Engineer: The target is a HAD family hydrolase from Nostocaceae, possibly a single domain of it. The site is awkward: helices carrying many acids and several lysines, small greasy patches between them, and a loop edge with a tyrosine and a tryptophan. A small helical binder has to match the charges without losing the grease. What are we judging from?

Analyst: Only from computation. Every structure and every binding effect here is a prediction, and none has been measured.

Engineer: Here are the sequences, and the starting design is the first baseline.
Target: MVGVIFDLDGTLWNISSVCANAWNQAIKVANIPRIPITEDDINRVSGLPFIECIKKIFPDIAEENIDKLSLLIEDCEKQEIKTRGGTLYKGVSEYLDILSAQFSLFLVSNCEYWYLQVFLSMPLNSSNSSKTFGDIFLDSECFGRTQKPKAENIIAICQRNNLTNAVYIGDTESDRLAAMRAGVDFIHASYGFGDIESANIKSAASFCEVADMLLHKY
Starting binder: LRADGFTREELRQAMLALVRGDDDEGARALAPYLRPFLDDEDPDHRRKVRRFARAFAFRGIDLEELAR

Modelled complex:
Amino acid sequence: MVGVIFDLDGTLWNISSVCANAWNQAIKVANIPRIPITEDDINRVSGLPFIECIKKIFPDIAEENIDKLSLLIEDCEKQEIKTRGGTLYKGVSEYLDILSAQFSLFLVSNCEYWYLQVFLSMPLNSSNSSKTFGDIFLDSECFGRTQKPKAENIIAICQRNNLTNAVYIGDTESDRLAAMRAGVDFIHASYGFGDIESANIKSAASFCEVADMLLHKY
Amino acid sequence: LRADGFTREELRQAMLALVRGDDDEGARALAPYLRPFLDDEDPDHRRKVRRFARAFAFRGIDLEELAR
């Protein structure tokens, strides 16, 4: 059976402005003197596990302050994301519904478990609240639950769902490497945050192109 | 987990307030209530409680020991 496995951030939706707002609230509460965190700062760390994002955005942070700051940032993120959500890329809701009729769909992300659950609880179509993204995706996994590298989480999804062929859809070089290590095909979502310049990579400039590649090739 | 008199949300609010205030005495007072959540089946709550304990461990307070 062919499985289609999606990344979340930079592939299905953009959360960068919401995260920047949340992180700026957290540094204010923690009394950390810093220039405001920008969407670009968030984009540069998109796709990394949460603690790695903190270390990169706060490169001089003492180890003893990482756990404190992580608790404050997560609280601010939960409030902002529950209120505002992310912005779906054009066509995601419509084409995921179409693809779900043809393929088994899965999620694998380096996100926190609560964040994955928030996304899965969202309505697929704003005019029909009875169907959620959780109804679209047969199974999902994240770094927040397993504490394992993305490649191991892709393998786990493939094994527990008996997938003989799979394709991973992601936007960064790290996603490409994870797909390669997991032994699955890769489609680059070039409309996301990362650039991948390679002649050996199938690249889509929109989610519509991702769906078109899947429907014609698989 | 209701057996210890704290819901997950009540514990979360207490932990955030204590971390925000660097409240060492409050953290010590909360410690006996952490034990059932250190191995909580909910990965988000388990992770939060362990991060809370680590935040005070660097201050010289062993909340995991006090929770036993």
């Amino acid at each position: 059976m062919v499985g289609v496995i999606f990344d979340l951030d930079g592939t299905l939706w953009n959360i960068s402005s919401v995260c920047a707002n949340a992180w700026n609230q957290a540094i204010k509460v923690a009394n950390i003197p810093r220039i405001p965190i920008t969407e670009d700062d968030i984009n540069r760390v998109s796709g990394l596990p949460f603690i790695e994002c903190i270390k990169k955005i706060f490169p001089d942070i003492a180890e003893e302050n990482i756990d404190k700051l992580s608790l404050l940032i997560e609280d601010c993120e939960k409030q902002e994301i529950k209120t505002r959500g992310g912005t779906l890329y054009k066509g995601v809701s419509e084409y995921l519904d179409i693809l779900s009729a043809q393929f088994s769909l899965f999620l694998v992300s380096n996100c926190e478990y609560w964040y994955l659950q928030v996304f899965l609880s969202m309505p697929l179509n704003s005019s029909n609240s009875s169907k959620t993204f959780g109804d679209i995706f047969l199974d999902s996994e994240c770094f927040g639950r397993t504490q394992k590298p993305k490649a191991e989480n892709i393998i786990a999804i493939c094994q527990r769902n008996n997938l003989t062929n799979a394709v991973y859809i992601g936007d960064t070089e790290s996603d490409r490497l994870a797909a390669m290590r997991a032994g699955v095909d890769f489609i680059h979502a070039s409309y996301g945050f990362g650039d991948i310049e390679s002649a050996n990579i199938k690249s889509a400039a929109s989610f519509c192109e991702v769906a078109d590649m899947l429907l014609h090739k698989y | 987990l209701r057996a210890d008199g704290f819901t997950r949300e009540e514990l979360r609010q207490a932990m955030l307030a204590l971390v925000r205030g660097d409240d060492d005495e409050g953290a010590r007072a909360l410690a006996p209530y952490l034990r059932p959540f250190l191995d909580d089946e909910d990965p988000d709550h388990r992770r939060k409680v362990r991060r809370f304990a680590r935040a005070f461990a660097f201050r010289g307070i062993d909340l995991e020991e006090l929770a036993r």

Engineer: The first mutation is R47Q, on the binder's helix 3. Does it compromise binding relative to the baseline?

Analyst: No, it's a large predicted improvement, and R47Q becomes the new baseline. R47 forms a salt bridge with the target's E112; Q47 hydrogen-bonds to the target's Q147 instead. Nearby, the binder's F52 now packs on the target's L71. Trading a salt bridge for a hydrogen bond doesn't obviously explain so big a gain.

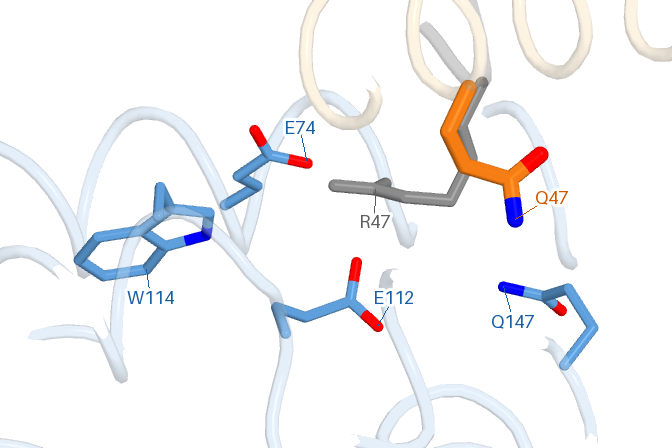
Close-up of R47Q, with the old side chain in gray, the new one in orange and the target's E74, E112, W114 and Q147 in blue. The close-ups each come from a single predicted structure, whose polar contacts are dashed; the text counts only contacts that most of the models share.

Engineer: Next round: D44M and F58V together, both on helix 3. Which way does binding move?

Analyst: Sharply downward, by prediction, so the baseline stays. D44 packs on the target's Y113 and W114 and hydrogen-bonds to their backbone, while F58 lies against E63 and E64. With both changed, the model can't place the binder reliably. Methionine can't replace D44's hydrogen bonds, which may contribute, but the pair isn't separated.

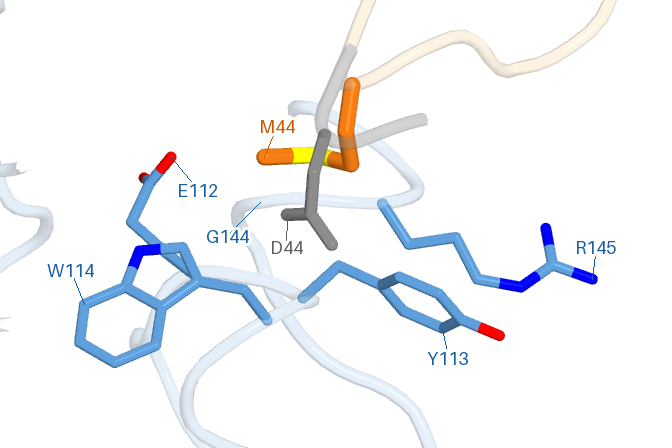
Close-up of D44M with the target's E112, Y113, W114, G144 and R145.

Engineer: P43Y, at the start of the same helix 3 stretch. Keep it or drop it?

Analyst: Drop it; predicted binding suffers badly. P43 packs on the target's Y113 and R145, and with Y43 no dependable pose emerges. Tyrosine is much bulkier than proline, so it may simply not fit there.

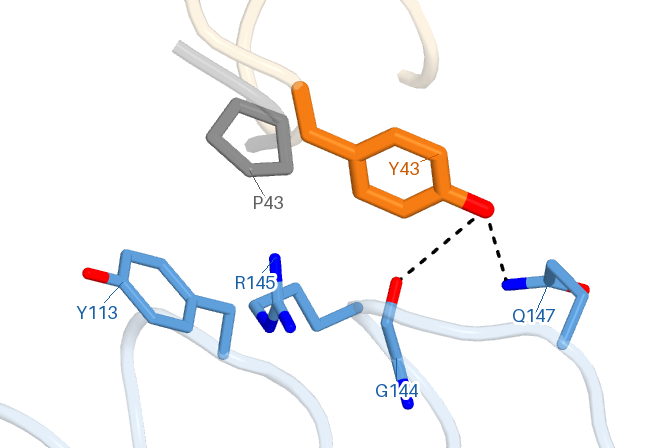
Close-up of P43Y with the target's Y113, G144, R145 and Q147.

Engineer: Say we engineer F52T into helix 3. Gain, loss, or no real change?

Analyst: A loss, predicted to be plain rather than drastic; the baseline stands. F52 packs on the target's L71, and T52 hardly reaches it. The binder's A55 also loses D67, although L16 picks up L72 and V19 picks up L71. The likely reason is that threonine is smaller and less greasy than phenylalanine.

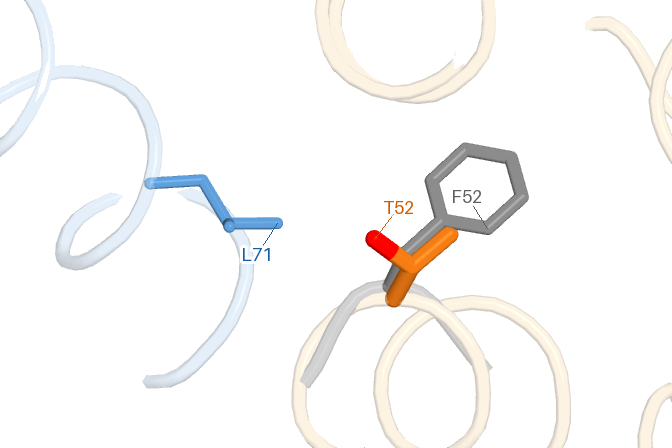
Close-up of F52T with the target's L71.

Engineer: P43E with F58K, both on helix 3. Does the pair compromise binding?

Analyst: Yes, severely, in the predictions, and it isn't carried forward. P43's packing on Y113 and R145 and F58's packing on E63 and E64 can no longer be counted on, because the modelled pose is unreliable. Lysine's charge ought to suit those two acids, so charge matching alone evidently doesn't rescue the pair. Which mutation does the harm is unknown.

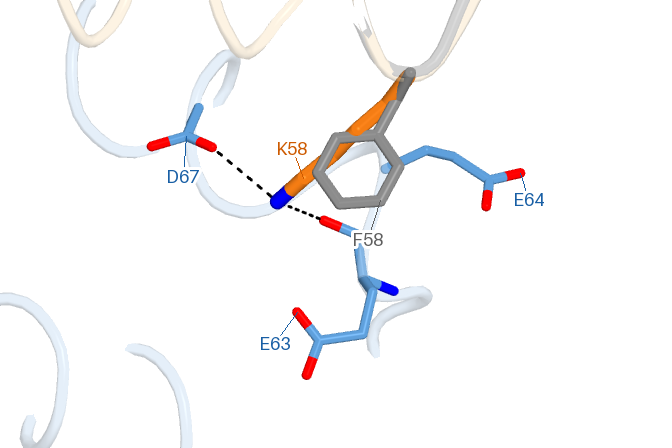
Close-up of F58K with the target's E63, E64 and D67.

Engineer: P43A and R54Y, again on helix 3. Which direction?

Analyst: Far downward, as predicted, so the baseline holds. R54 both packs on and forms a salt bridge with the target's D67. Tyrosine has no positive charge to offer that acid, and alanine offers Y113 and R145 less surface than proline. Either could matter, but the pose is too uncertain to tell.

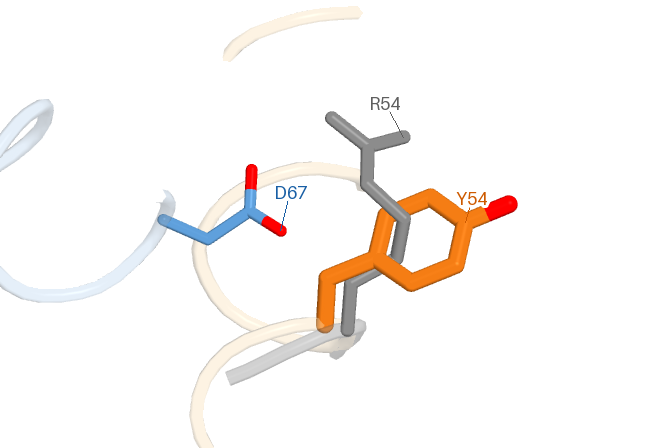
Close-up of R54Y, laid onto the earlier design's pose, with the target's D67.

Engineer: R12K on helix 1 with R51S on helix 3. Keep or drop?

Analyst: Drop it; the predicted loss is large. R12's salt bridge with the target's D75 disappears, and K12 sits near K78, a like charge. R51 packs on I51, D67 and L71 and bridges E74 and E112. S51 keeps D67 and L71, with a hydrogen bond to D67, but loses both salt bridges. Uncharged serine can't replace them, a probable part of the cost.

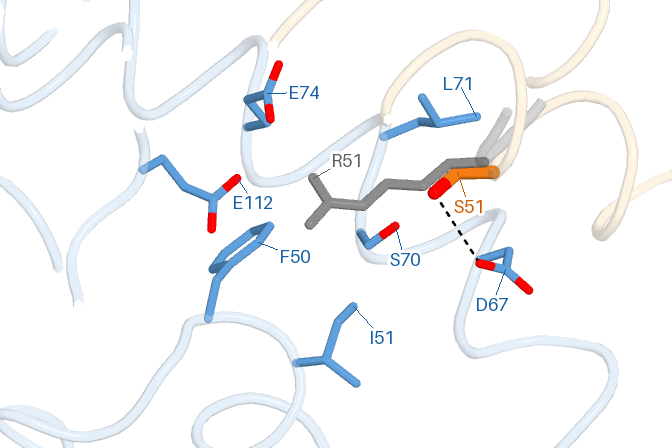
Close-up of R51S with the target's F50, I51, D67, S70, L71, E74 and E112.

Engineer: D22N, in the loop after helix 1, plus R51N on helix 3. Gain, loss, or neither?

Analyst: A large predicted loss, and the baseline remains. D22 forms a salt bridge with the target's K68, and R51 bridges E74 and E112. Asparagine is neutral, so both mutations remove a charge that has a partner. That fits the result, though the model gives no trustworthy pose and the two effects can't be split.

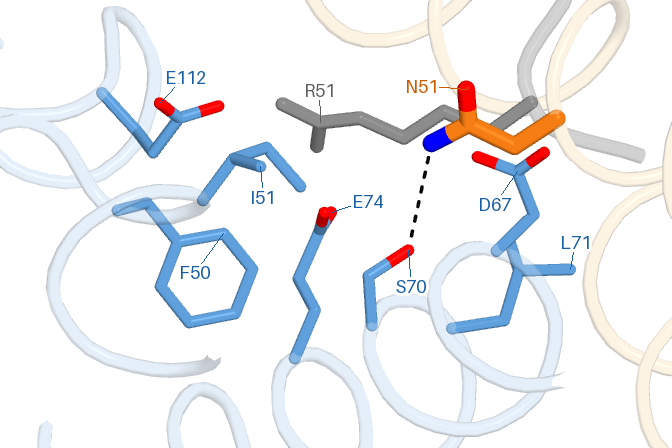
Close-up of R51N with the target's F50, I51, D67, S70, L71, E74 and E112.

Engineer: R20L on helix 1 and K48S on helix 3. Does this pair compromise binding?

Analyst: No, it's a large predicted improvement, and the pair joins the baseline. R20 packs on the target's V29, while L20 packs on L72. K48 packs on L71 and bridges E74 but sits close to K78; S48 hydrogen-bonds to E74. The binder's Q13 gains a hydrogen bond to D75 and L16 gains L72, while R51 loses its bridge to E74. Relief from the K48–K78 repulsion may help, but credit belongs to the pair.

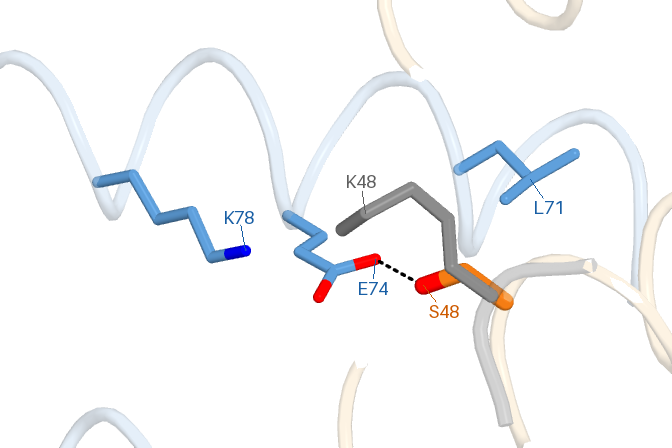
Close-up of K48S with the target's L71, E74 and K78.

Engineer: From that new baseline, F52L and F58R on helix 3. Which way?

Analyst: Strongly downward in the predictions, so neither is kept. The contacts don't explain it: L52 packs on the target's L71, which F52 now hardly meets, and R58 still lies on E63 and E64. R51 even regains its bridge to E74, though it loses I51.

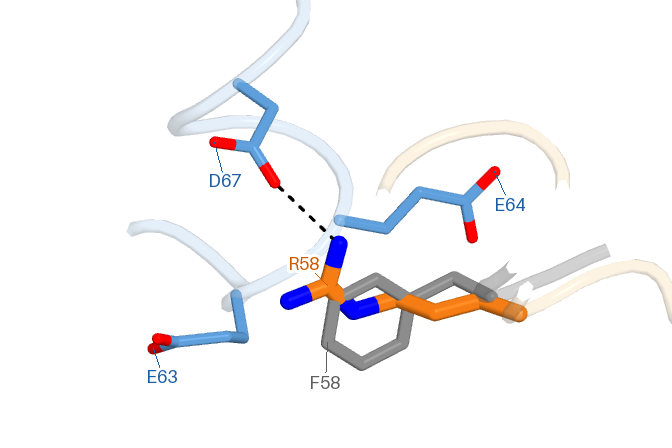
Close-up of F58R with the target's E63, E64 and D67.

Engineer: V19H, on helix 1. Keep or drop?

Analyst: Drop it; binding is predicted to suffer greatly. V19 packs on the target's K68, and with H19 the pose can't be trusted. Histidine is larger and more polar than valine, which may be a poor match here.

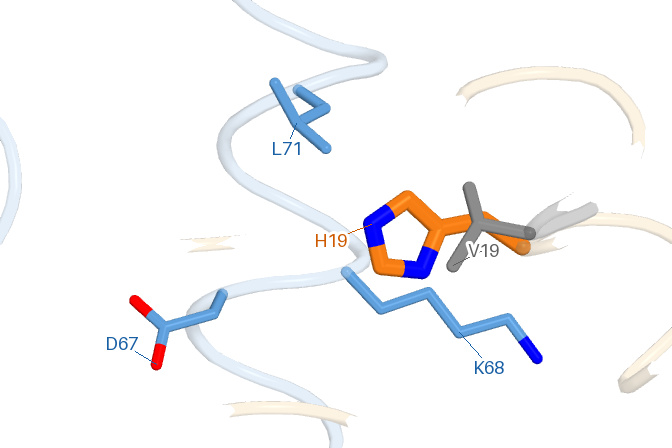
Close-up of V19H with the target's D67, K68 and L71.

Engineer: Suppose two prolines go in: L16P on helix 1 and D44P on helix 3. Gain or loss?

Analyst: Loss, and a large one by prediction; the baseline is unchanged. L16 packs on the target's L71, L72 and D75, and D44 holds the backbone of Y113 and W114. Proline tends to disrupt a helix, a plausible reason the model finds no reliable pose, though either site could be responsible.

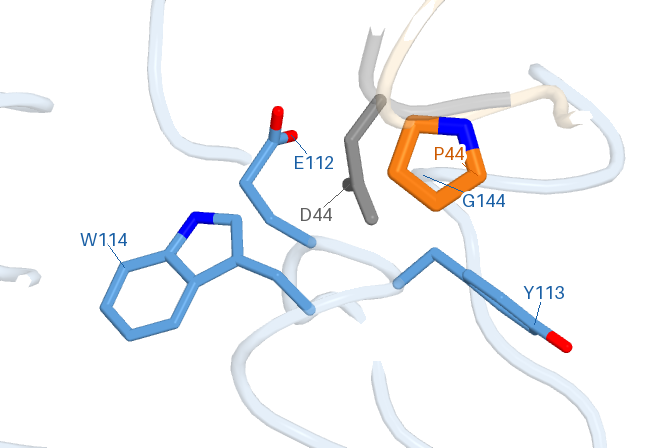
Close-up of D44P, laid onto the earlier design's pose, with the target's E112, Y113, W114 and G144.

Engineer: L16M on helix 1 with D22N in the loop. Does that compromise binding?

Analyst: Yes, heavily, according to the predictions, so it's dropped. M16 keeps L71 and D75 but loses L72, and N22 makes only slight contact with K68 where D22 had a salt bridge. Q13 also loses D75, while L20 gains V29 and R51 regains E74. Losing the charge at position 22 is a likely contributor, not a proven one.

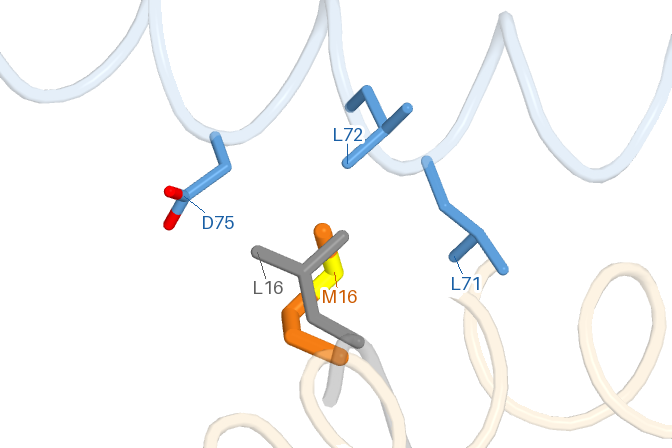
Close-up of L16M with the target's L71, L72 and D75.

Engineer: Then D22F by itself. Which direction?

Analyst: Downward, a plain predicted loss, and the baseline stays. F22 packs on the target's E64 and K68, but the salt bridge with K68 is gone, as is Q13's hydrogen bond to D75. V19 and L20 gain contacts, including one from L20's backbone to K68. Phenylalanine can't answer the lysine's charge, which probably outweighs the added packing.

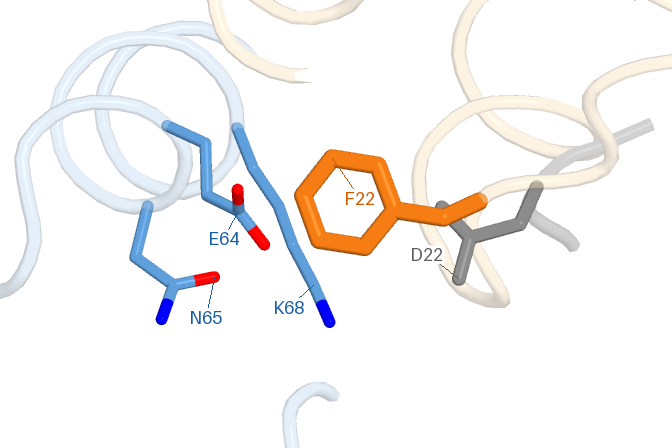
Close-up of D22F with the target's E64, N65 and K68.

Engineer: L16E on helix 1 and F58M on helix 3. Keep or drop?

Analyst: Drop them; predicted binding falls steeply. L16 sits on L71, L72 and D75, and F58 on E63 and E64, but the variant has no dependable pose. Glutamate puts a negative charge among leucines and beside an acid, a likely problem, though F58M may share the blame.

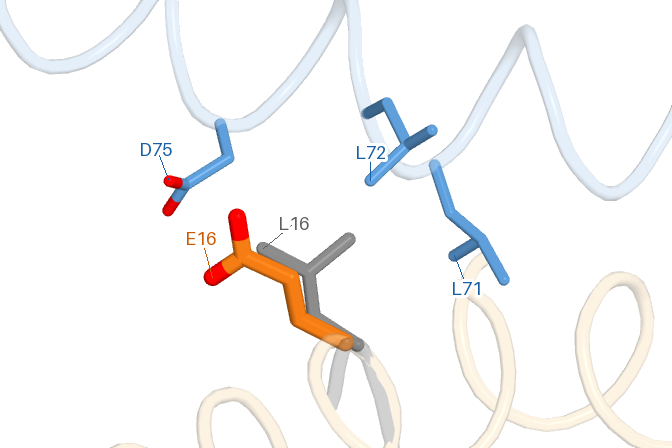
Close-up of L16E with the target's L71, L72 and D75.

Engineer: R51K with A53I, both on helix 3. Gain, loss, or no real change?

Analyst: A gain, predicted to be plain, and the pair enters the baseline. R51 packs on I51, D67 and L71 and bridges E112. K51 packs on D67, S70 and L71, hydrogen-bonds to S70 and bridges E74 instead. S48 loses its hydrogen bond to E74. Position 53 has no steady target contact before or after, so the contacts point to K51, but the mutations weren't separated.

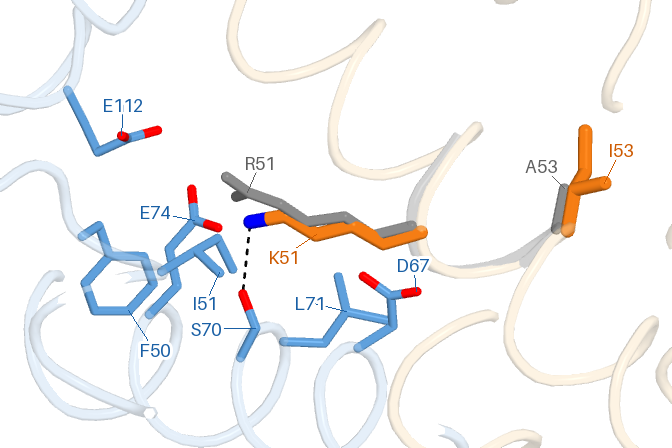
Close-up of R51K and A53I with the target's F50, I51, D67, S70, L71, E74 and E112.

Engineer: So which design finishes best?

Analyst: The one carrying R47Q, R20L, K48S, R51K and A53I, predicted to bind far better than the start.
Best design: LRADGFTREELRQAMLALVLGDDDEGARALAPYLRPFLDDEDPDHRQSVRKFIRAFAFRGIDLEELAR

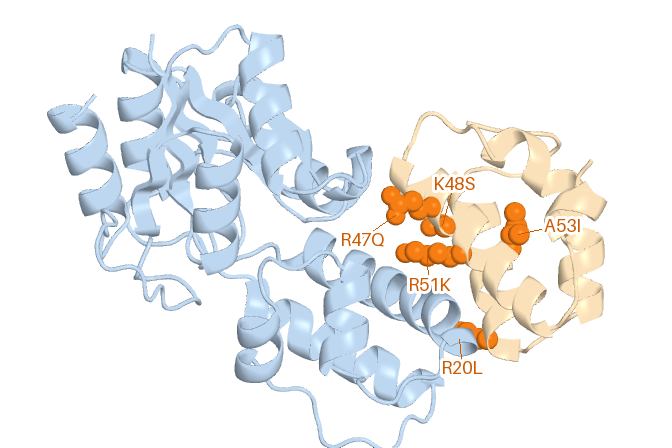
The whole final complex, target pale blue and binder pale orange, with the side chains that differ from the start as orange spheres.

Engineer: What does this target want from a binder?

Analyst: On helix 1, the predictions favor leucine at 16 against L71 and L72, and a small greasy valine at 19 beside K68. They also favor leucine at 20, though that arrived with K48S. R12 pairs with D75; lysine there failed only alongside R51S. In the loop, keep an acid at 22 for K68: phenylalanine alone weakens predicted binding, and asparagine appears only in losing pairs.

On helix 3, keep proline at 43 by Y113 and R145, since tyrosine alone is costly. Aspartate at 44 suits the backbone of Y113 and W114, despite the nearby acids E74 and E112. Position 51 wants a long positive side chain among D67, E74 and E112, with lysine favored in its pairing. Keep R54 for D67, and phenylalanine at 58 on E63 and E64, where every substitute lost, always in company. Glutamine suits 47, and serine is favored at 48, near K78.

Avoid stripping charges that have partners, placing positive side chains near K78, and putting charge or proline at 16. These remain predicted preferences, least certain where mutations came in pairs.